# Redesigning a Minibinder Against a Receiver Domain, Edit by Edit

## The target and its site

The target is a response regulator receiver domain from Aureimonas. Receiver domains are the switch modules of bacterial two-component signalling, usually controlled by phosphorylation of an aspartate.

Target sequence: MIESPHLSGLAVLLVEDDPLIAGDTLEALEERGIAVTLARTFEEGRQAVERQRFQAAVIDIGLDEDRDALPLADTLQAAGVPFLFHTGLGERSALRSRFPRAPVCRKPCRPFHVVEGLRTVLAAAGRRSLAA

The binder is an 85-residue minibinder that meets the target mostly through its strands and the loops between them.

Starting binder sequence: MPRKASPEEFERAKRIMLEQANKILRKYGKKEISREELEKHFEPEGQYFYLQISDDFAILLKLKPDGKYVLYERYGDEQAKKELN

This is the structural model for those sequences.
């Protein structure tokens, strides 16, 4: 059994424009010692990725889904940054095909589900790298 | 660590979730659930109460530090969020 990833001290990008959901998610992540960067738009998220490295990301694809969400996810996938979706949209087979390693936490989720999704993607990434 | 609901807050959360779930089910012409059915699917976790009625229907209730609740709900692709007294 692979040990759960250590979360304290990791840098995580959170892309979420709903202030109540953002606050709840941020609180849950910060309680585990995660350094969270909150982006309220996909453009803010893109700029954040340009400025620093993240160990993972949590992305809402309901912000402006037909314009900017998928390019950010494409960028993270190409850079090898694990991520999960935290979205109210129904399950979409195209999303699973394009991002097979990205779990979907469909809103409303308990903050526990978001944290566990994060552990899952970090565990997979950690198996490829001992530097993590 | 998550704040635990008092017994009174816990029972109120169940009442709120049952009432809201059945309001939505009535709106969409679906069979209402009983208190017993709610109990089978009810998942409390500290300040959060979660209820997934079907693949397409879930409710989350958050107990805020001030004792008020925030309700999040999803039915199909429709979502709602509201603060309760």
């Amino acid at each position: 059994m692979i040990e759960s990833p250590h979360l304290s001290g990791l840098a995580v990008l959170l892309v979420e424009d709903d202030p109540l959901i953002a606050g709840d998610t941020l609180e849950a992540l910060e309680e585990r010692g995660i350094a969270v960067t909150l982006a309220r738009t996909f453009e803010e998220g893109r700029q954040a990725v340009e400025r620093q490295r993240f160990q993972a990301a949590v992305i809402d694809i309901g912000l402006d889904e037909d314009r900017d969400a998928l390019p950010l996810a494409d960028t993270l996938q190409a850079a090898g940054v694990p991520f999960l979706f935290h979205t109210g949209l129904g399950e979409r087979s195209a999303l699973r095909s394009r991002f097979p390693r990205a779990p979907v936490c469909r809103k409303p989720c308990r903050p526990f589900h978001v944290v566990e999704g994060l552990r899952t993607v970090l565990a997979a990434a950690g198996r490829r790298s001992l530097a993590a | 660590m998550p704040r635990k609901a008092s017994p009174e807050e816990f029972e109120r959360a169940k009442r709120i979730m049952l009432e809201q779930a059945n309001k939505i089910l009535r709106k969409y012409g679906k069979k209402e659930i009983s208190r017993e059915e709610l109990e089978k699917h009810f998942e409390p976790e500290g300040q959060y109460f979660y209820l997934q009625i079907s693949d397409d229907f879930a409710i989350l209730l958050k107990l805020k530090p001030d004792g008020k609740y925030v309700l999040y709900e999803r039915y199909g692709d429709e979502q709602a969020k509201k603060e309760l007294n």

The site has two characters. One side is acidic and greasy: the target's D18 and D24 lie near its L20 and I21. The other is basic: the target's R106, K107 and R110 run alongside P108, P111 and F112. The starting binder answers with complementary charge. Its K62 and K81 form salt bridges with the target's D24 and D18, while its E43 and E45 pair with R110, and D56 and D77 with R106. Between them, the binder's Y72 packs on I21 and P108, and L60 on P108 and R110.

Everything here, structures and outcomes alike, is computed: a model's score for the predicted interface decides each outcome, and no assay has tested it. Each round changes the template, meaning the best design so far, and all edits are in the binder.

## Round 1: R12E + P44S + Y72R

R12, on helix 1, has no steady contact with the target. P44, on strand 1, only grazes the target's R110. Y72, on strand 4, does much more, packing on I21 and P108 and hydrogen bonding to D24. The edits reverse a charge, replace a proline with a small polar residue, and exchange an aromatic ring for a flexible cation.

Predicted binding is reduced, and the starting design remains the template. The model no longer places the binder confidently, so no new contacts can be read. Losing the tyrosine ring from the greasy patch may contribute, but the three edits came together and none can be singled out.

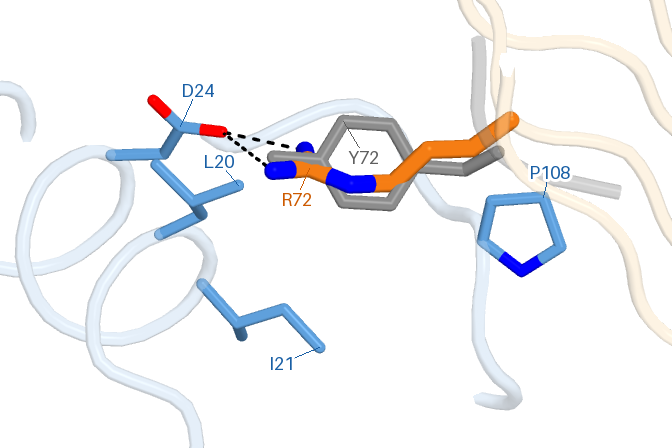
Close-up of Y72R, with the old side chain in gray, the new one in orange and the target's L20, I21, D24 and P108 in blue. Throughout, dashed lines are the polar contacts of just the one model drawn; the description keeps to bonds found in a majority of the models.

## Round 2: M1S + D77E

M1 sits at the binder's start without a steady contact. D77, in the loop after strand 4, hydrogen bonds to the backbone of the target's G90 and forms a salt bridge with R106. One edit puts a small polar residue at the terminus; the other lengthens an acid while keeping its charge.

Predicted binding is improved, and this design becomes the template. E77 keeps the hydrogen bond to the G90 backbone, though its salt bridge with R106 is no longer seen, and S1 lightly touches the target's E27. Keeping an acid in basic surroundings is a reasonable fit, but the contacts do not explain the gain or divide it between the edits.

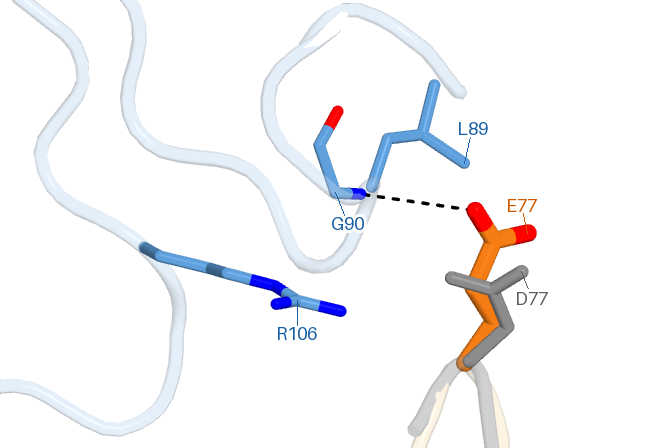
Close-up of D77E, with the target's L89, G90 and R106.

## Round 3: S1D + E45R

S1 makes only its light contact with the target's E27. E45, on strand 1, packs on the target's R110. The edits give the terminus a negative charge and turn the strand's acid into a base.

Predicted binding is strongly reduced, and the template stays. The binder has no reliable predicted placement. Two charge clashes are plausible, D1 near the target's E27 and R45 against its R110, but the round cannot tell them apart.

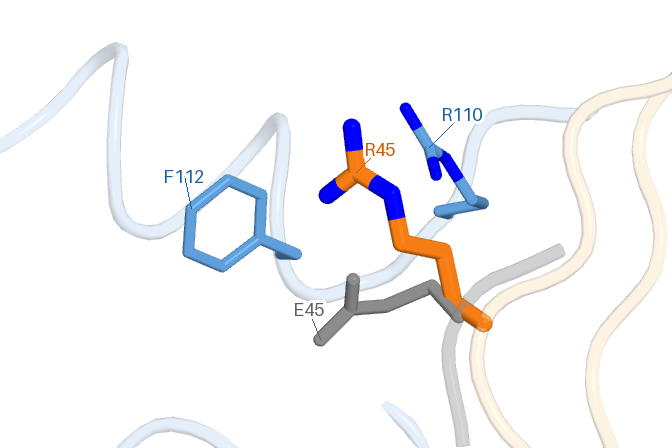
Close-up of E45R, laid onto the earlier design's pose, with the target's R110 and F112.

## Round 4: K62R

K62, on strand 3, packs on the target's D24 and forms a salt bridge with it. Arginine keeps the positive charge on a larger, flatter head group.

Predicted binding is reduced, so K62 stays in the template. Yet R62 still bridges to D24 and now packs on L20, while E45 gains a hydrogen bond to the backbone of F112. Elsewhere, Y72 loses its hydrogen bond to D24, K81 its packing on D18, and R74 its packing on G88. The larger side chain may disturb its neighbors, with those losses outweighing the local gains.

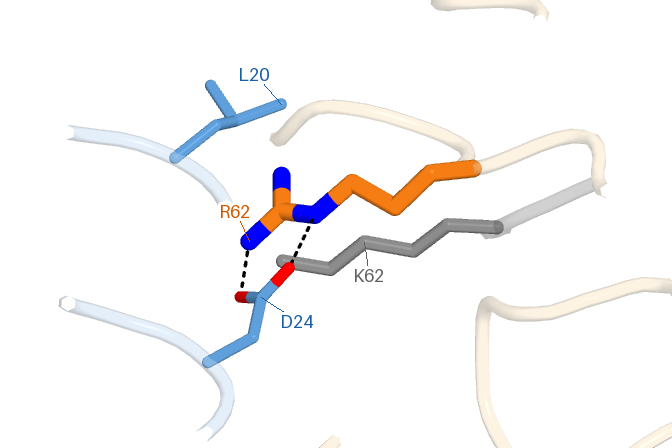
Close-up of K62R, with the target's L20 and D24.

## Round 5: Y50F

Y50, on strand 2, packs on the target's R110. Phenylalanine keeps the aromatic ring and drops the hydroxyl.

Predicted binding is unchanged, and the template keeps Y50. F50 packs on both C109 and R110, and E45 picks up a hydrogen bond to the backbone of F112. The likely reading is that the ring does most of the work here and the hydroxyl is dispensable.

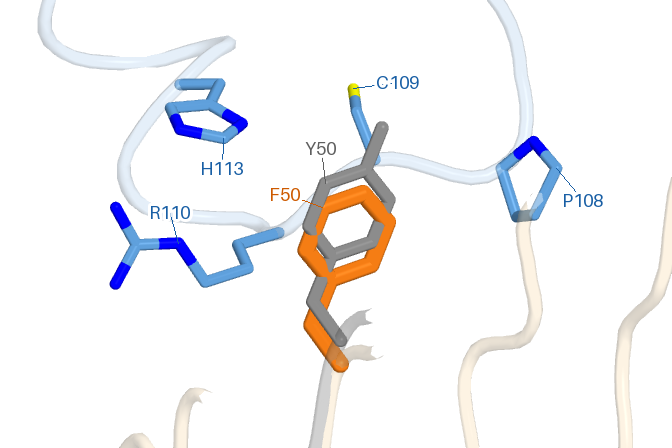
Close-up of Y50F, with the target's P108, C109, R110 and H113.

## Round 6: P2R + R74D

P2, near the start of the binder, packs on the target's E31. R74, on strand 4, packs on G88, R106 and K107 and hydrogen bonds to the backbone of K107, despite lying close to the like-charged R106. The edits add a positive charge at the terminus and reverse the one on the strand.

Predicted binding is strongly reduced, and the template stays. The binder's placement is no longer trustworthy. An aspartate at 74 would remove the like-charge pairing with R106, but it is much shorter than arginine and probably cannot replace its packing. P2R came along too, so the loss cannot be assigned.

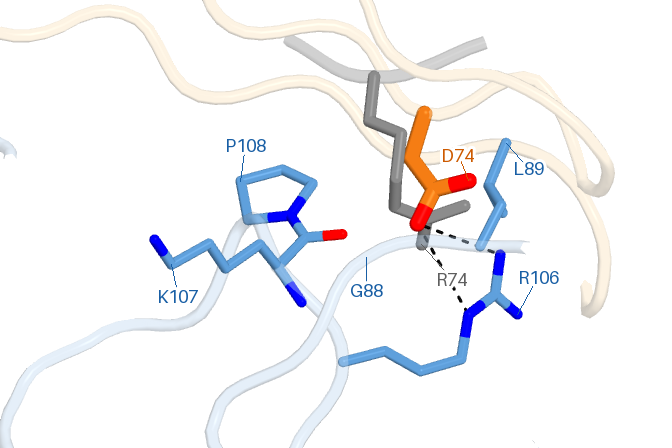
Close-up of R74D, with the target's G88, L89, R106, K107 and P108.

## Round 7: R74L + G76D

R74 has the contacts just described. G76, in the following loop, uses its own backbone to hydrogen bond to the target's R106. Leucine removes the charge at 74, and aspartate gives position 76 an acidic side chain.

Predicted binding is strongly reduced, and the template is kept. Again there is no dependable pose. Leucine can pack but cannot hydrogen bond through its side chain, which may matter beside K107. How much G76D adds remains open.

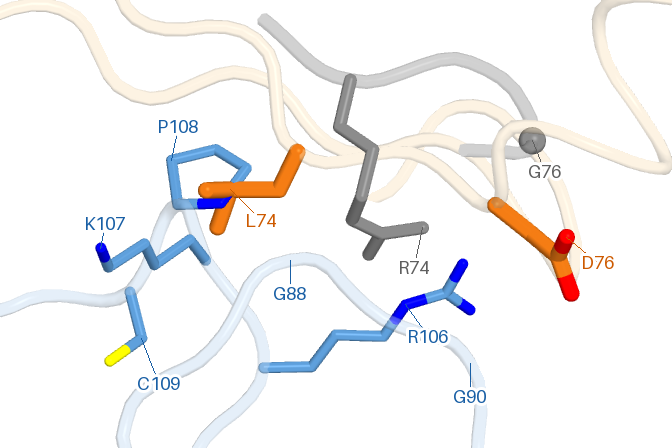
Close-up of R74L and G76D, laid onto the earlier design's pose, with the target's G88, G90, R106, K107, P108 and C109.

## Round 8: P2S + L60A + K62R

P2 packs on the target's E31, L60 on P108 and R110, and K62 on D24, where it also forms a salt bridge. Two of the edits shrink side chains; the third repeats K62R from Round 4, on the same template.

Predicted binding is improved, and all three edits enter the template. S2 only brushes E27, A60 still packs on P108, and R62 packs on L20 while bridging to D24. E45 now packs on P111 and hydrogen bonds to the backbone of F112, and Y50 hydrogen bonds to the backbone of C109. Y48's packing on P111, Y72's hydrogen bond to D24 and K81's packing on D18 are lost. Since K62R alone reduced predicted binding, P2S, L60A or both must change the balance. Trimming L60 may make room for the neighboring strands to settle, though this round does not isolate it.

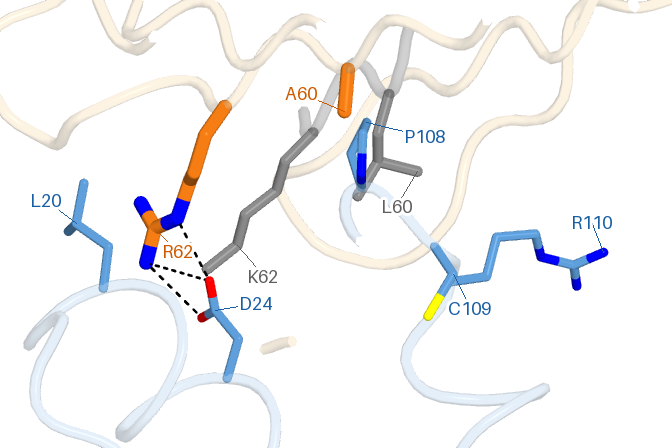
Close-up of K62R and L60A, with the target's L20, D24, P108, C109 and R110.

## Round 9: Y50F

In the new template, Y50 packs on the target's P108, C109, R110 and P111 and hydrogen bonds to the backbone of C109. The edit from Round 5 is tried again in these changed surroundings.

Predicted binding is improved, and F50 is carried forward. All four packing contacts remain; only the hydrogen bond goes. The ring again appears to matter more than the hydroxyl, perhaps because a purely nonpolar side chain suits this packed spot. The contacts do not show why the edit helps here when it made no difference before.

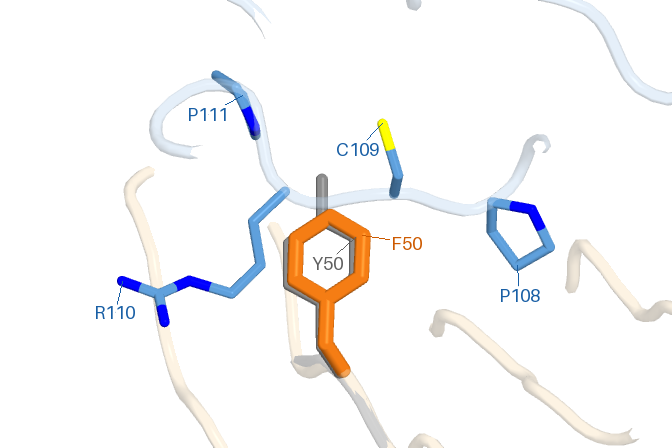
Close-up of Y50F, with the target's P108, C109, R110 and P111.

## Round 10: K82I

K82, on strand 5, has no steady contact with the target. Isoleucine replaces a charged, flexible side chain with a branched, greasy one.

Predicted binding is reduced, and K82 stays. I82 makes no steady contact either, so the interface offers no explanation. An effect within the binder itself is possible but cannot be seen here.

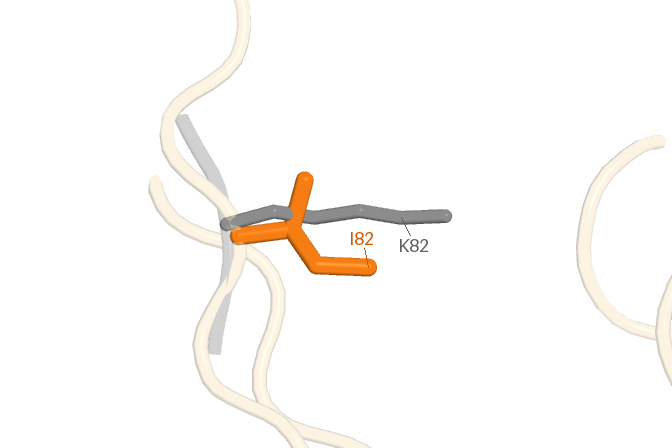
Close-up of K82I, where no target residue is close enough to be drawn.

## Round 11: Q79R

Q79, also on strand 5, packs on the target's G88. Arginine is longer and brings a positive charge.

Predicted binding is strongly reduced, and the template keeps Q79. R79 still packs on G88, and the backbone of D55 even gains a hydrogen bond to the target's R106. The listed contacts therefore do not account for the loss. Extra positive charge on the side of the interface that faces the target's basic residues is one plausible cause.

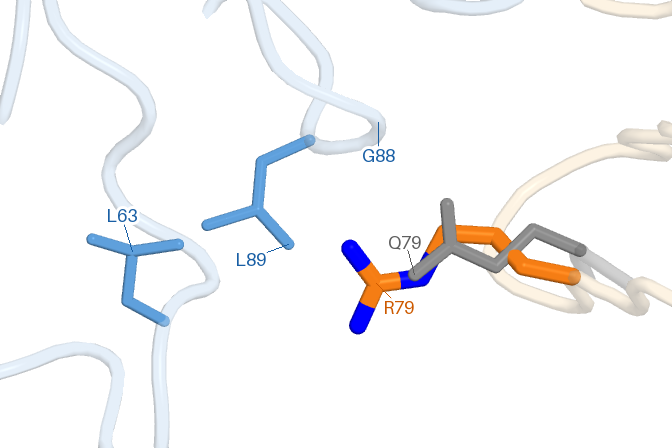
Close-up of Q79R, with the target's L63, G88 and L89.

## Round 12: R62L

R62, carried since Round 8, packs on the target's L20 and forms a salt bridge with D24. Leucine can offer the first contact but not the second.

Predicted binding is strongly reduced, and R62 stays. L62 does pack on L20, and Y48 regains packing on P111, but the salt bridge is gone and E45 no longer packs on R110. The simplest inference is that D24 needs a positive partner, and that greasy contact with L20 does not make up for its loss.

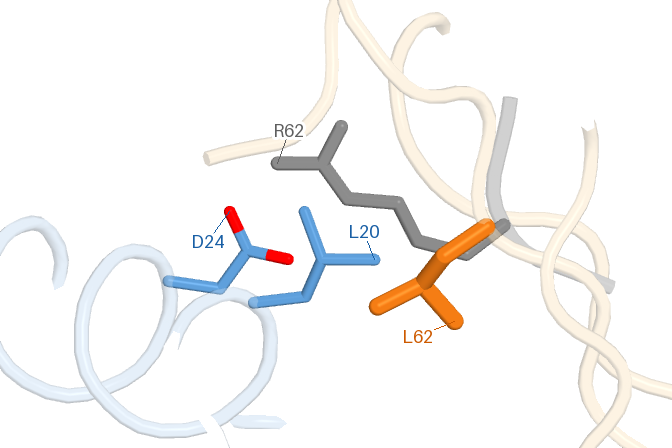
Close-up of R62L, with the target's L20 and D24.

## Round 13: D55E

D55, in the loop before strand 3, lightly touches the target's R106. Glutamate keeps the charge and adds length.

Predicted binding is unchanged, and the template keeps D55. E55 has no steady contact. So slight a touch probably contributed little to begin with.

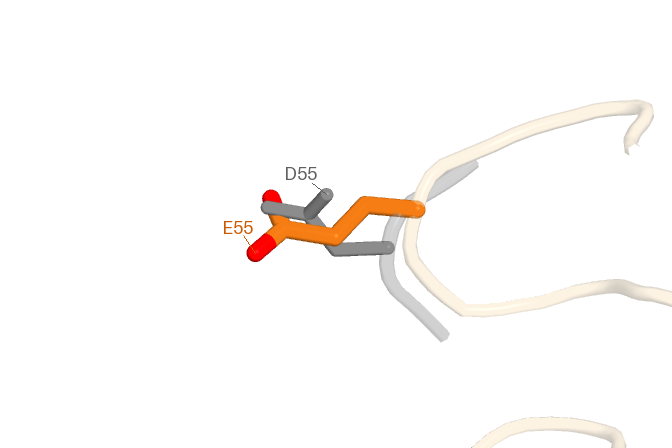
Close-up of D55E, where no target residue is close enough to be drawn.

## Round 14: Y48S

Y48, on strand 2, now packs on the target's D24 and hydrogen bonds to it. Serine keeps a hydroxyl but gives up the aromatic ring.

Predicted binding is improved, and S48 joins the template. The hydrogen bond to D24 survives, and R62 gains packing on I21. In exchange, E45 stops packing on R110 and F50 on P108. A small polar side chain seems sufficient beside this acid, and its lower bulk may leave more room for R62.

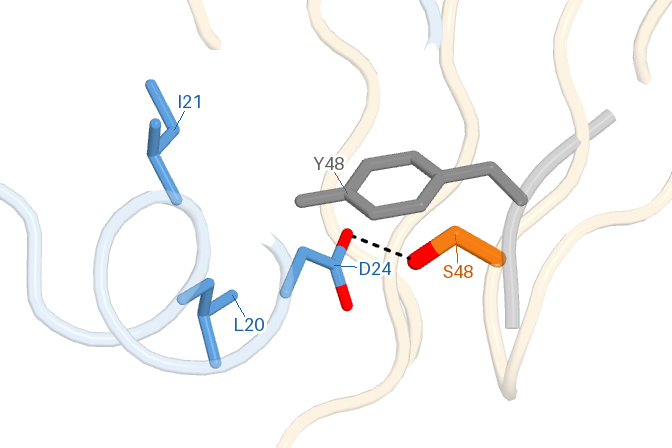
Close-up of Y48S, with the target's L20, I21 and D24.

## Round 15: R74L

R74 packs on the target's R106 and K107 and hydrogen bonds to the backbone of K107, still close to the like charge of R106. This time leucine is tried there alone.

Predicted binding is strongly reduced, and R74 stays. The model gives no firm placement for the binder. With no other edit involved, the loss belongs to this substitution. Leucine cannot replace arginine's hydrogen bond, which probably outweighs any relief from the nearby like charge.

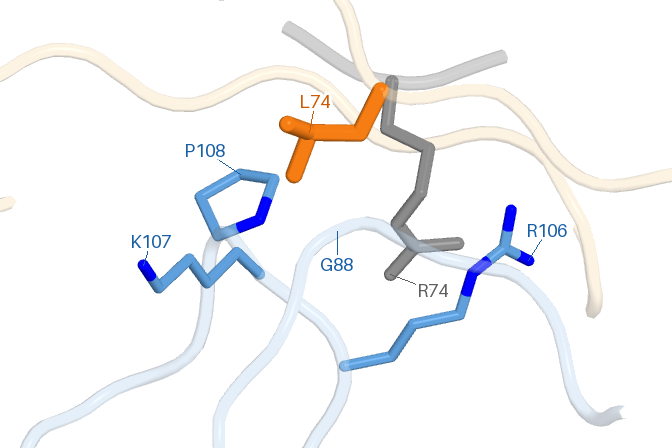
Close-up of R74L, laid onto the earlier design's pose, with the target's G88, R106, K107 and P108.

## Round 16: D56Q + R74D

D56, in the loop before strand 3, forms a salt bridge with the target's R106. R74 has the contacts seen in Round 15. Glutamine removes the first charge, and aspartate reverses the second.

Predicted binding is strongly reduced, leaving the template as it was. The pose is again uncertain. Q56 cannot form a salt bridge and D74 lacks arginine's reach, so either edit could contribute.

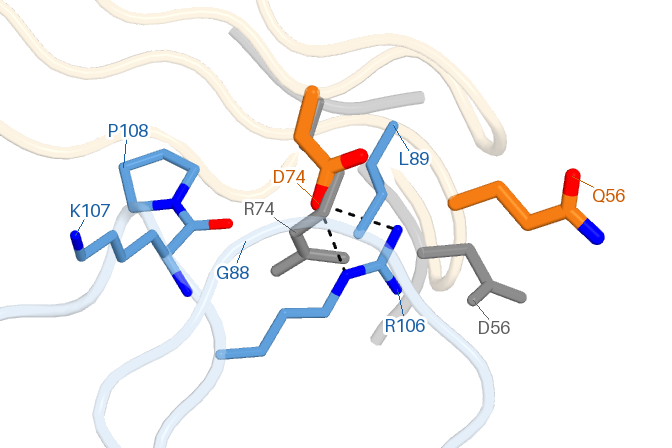
Close-up of R74D and D56Q, with the target's G88, L89, R106, K107 and P108.

## Round 17: I59V

I59, on strand 3, lightly touches the target's P108. Valine is the same kind of side chain, one carbon smaller.

Predicted binding is unchanged, and I59 stays in the template. V59 makes the same light contact, although D56 loses its salt bridge with R106. Such a small trim at the margin would be expected to matter little.

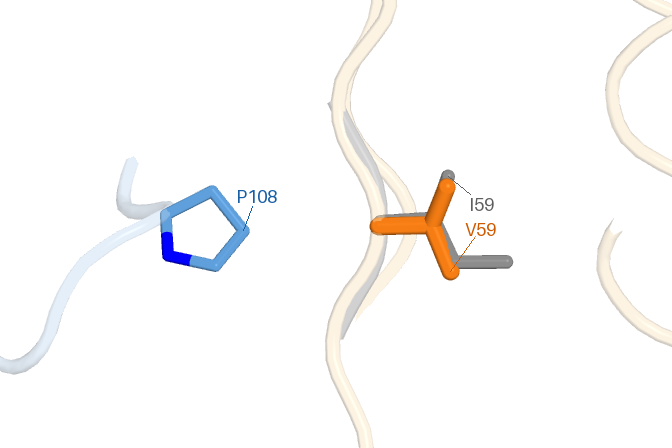
Close-up of I59V, with the target's P108.

## Round 18: F50I + E73D

F50 packs on the target's C109, R110 and P111. E73, on strand 4, lightly touches P108. Isoleucine replaces the aromatic ring with a branched chain, while aspartate shortens the acid.

Predicted binding is strongly reduced, and the template is unchanged. I50 keeps C109 and R110 but loses P111, E45 no longer packs on F112, and D73 touches P108 as lightly as before. The missing ring is the likelier cause, though E73D was not tested separately.

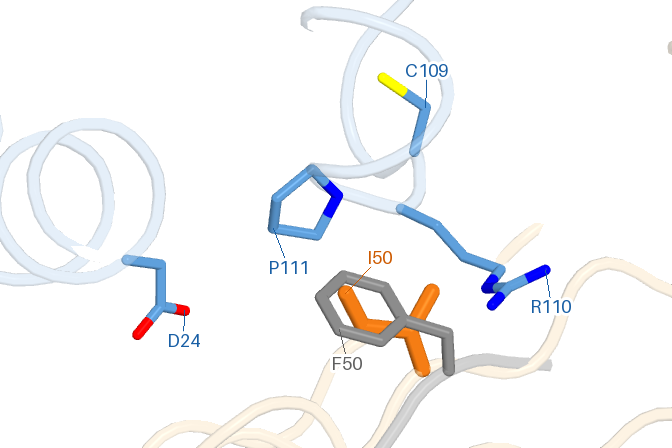
Close-up of F50I, with the target's D24, C109, R110 and P111.

## The final design

The best design is the one from Round 14, carrying M1S, P2S, Y48S, Y50F, L60A, K62R and D77E. Its predicted binding is strongly improved over the start, with a confidently modelled interface.

Final binder sequence: SSRKASPEEFERAKRIMLEQANKILRKYGKKEISREELEKHFEPEGQSFFLQISDDFAIALRLKPDGKYVLYERYGEEQAKKELN

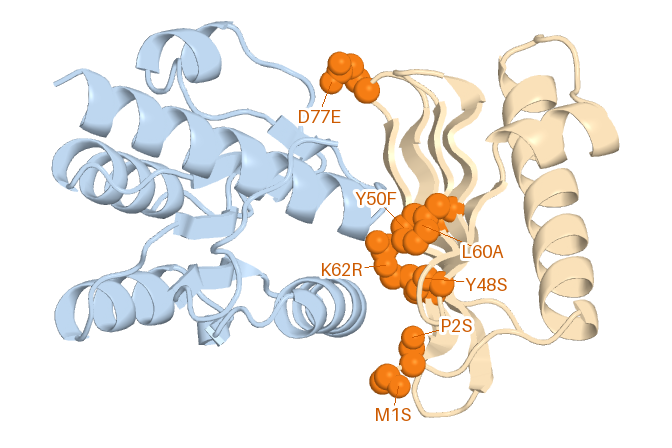
The whole final complex, with the target in pale blue, the binder in pale orange and the side chains that differ from the start as orange spheres.

## What this target wants from a binder

The predictions favor matching charge to each side of the site. Toward the target's D24, position 62 wants a positive side chain: lysine and arginine both form the salt bridge, whereas leucine, tested alone, loses it at a large predicted cost. Which base is better depends on the surroundings, since K62R was unfavorable alone but part of an improved trio. Nearby, position 48 favors a small polar residue, and serine keeps the hydrogen bond to D24.

Toward the target's basic side, acids suit positions 45 and 77. The evidence is limited, because E45R and D77E each came with another edit. D56 also pairs with R106, yet that salt bridge disappeared in Round 17 at no predicted cost, so its importance is uncertain.

Position 74 is the exception to simple charge matching. Arginine is favored there even beside R106, probably for its hydrogen bond to the K107 backbone. Leucine alone was strongly unfavorable, and aspartate fared as badly, though only in company with other edits.

Around C109, R110 and P111, position 50 favors an aromatic ring, with phenylalanine equal to or better than tyrosine. Isoleucine looks like a poor substitute, with the doubt left by E73D. Tyrosine at 72 and a small alanine at 60 both suit the final interface, but neither position was tested in isolation.

The main things to avoid are a greasy residue facing D24, the loss of arginine at 74, and added positive charge at 79. Contacts alone are not a complete guide: K82I was unfavorable without touching the target, and Y50F changed in value as its surroundings changed. An edit is best judged again whenever the template moves.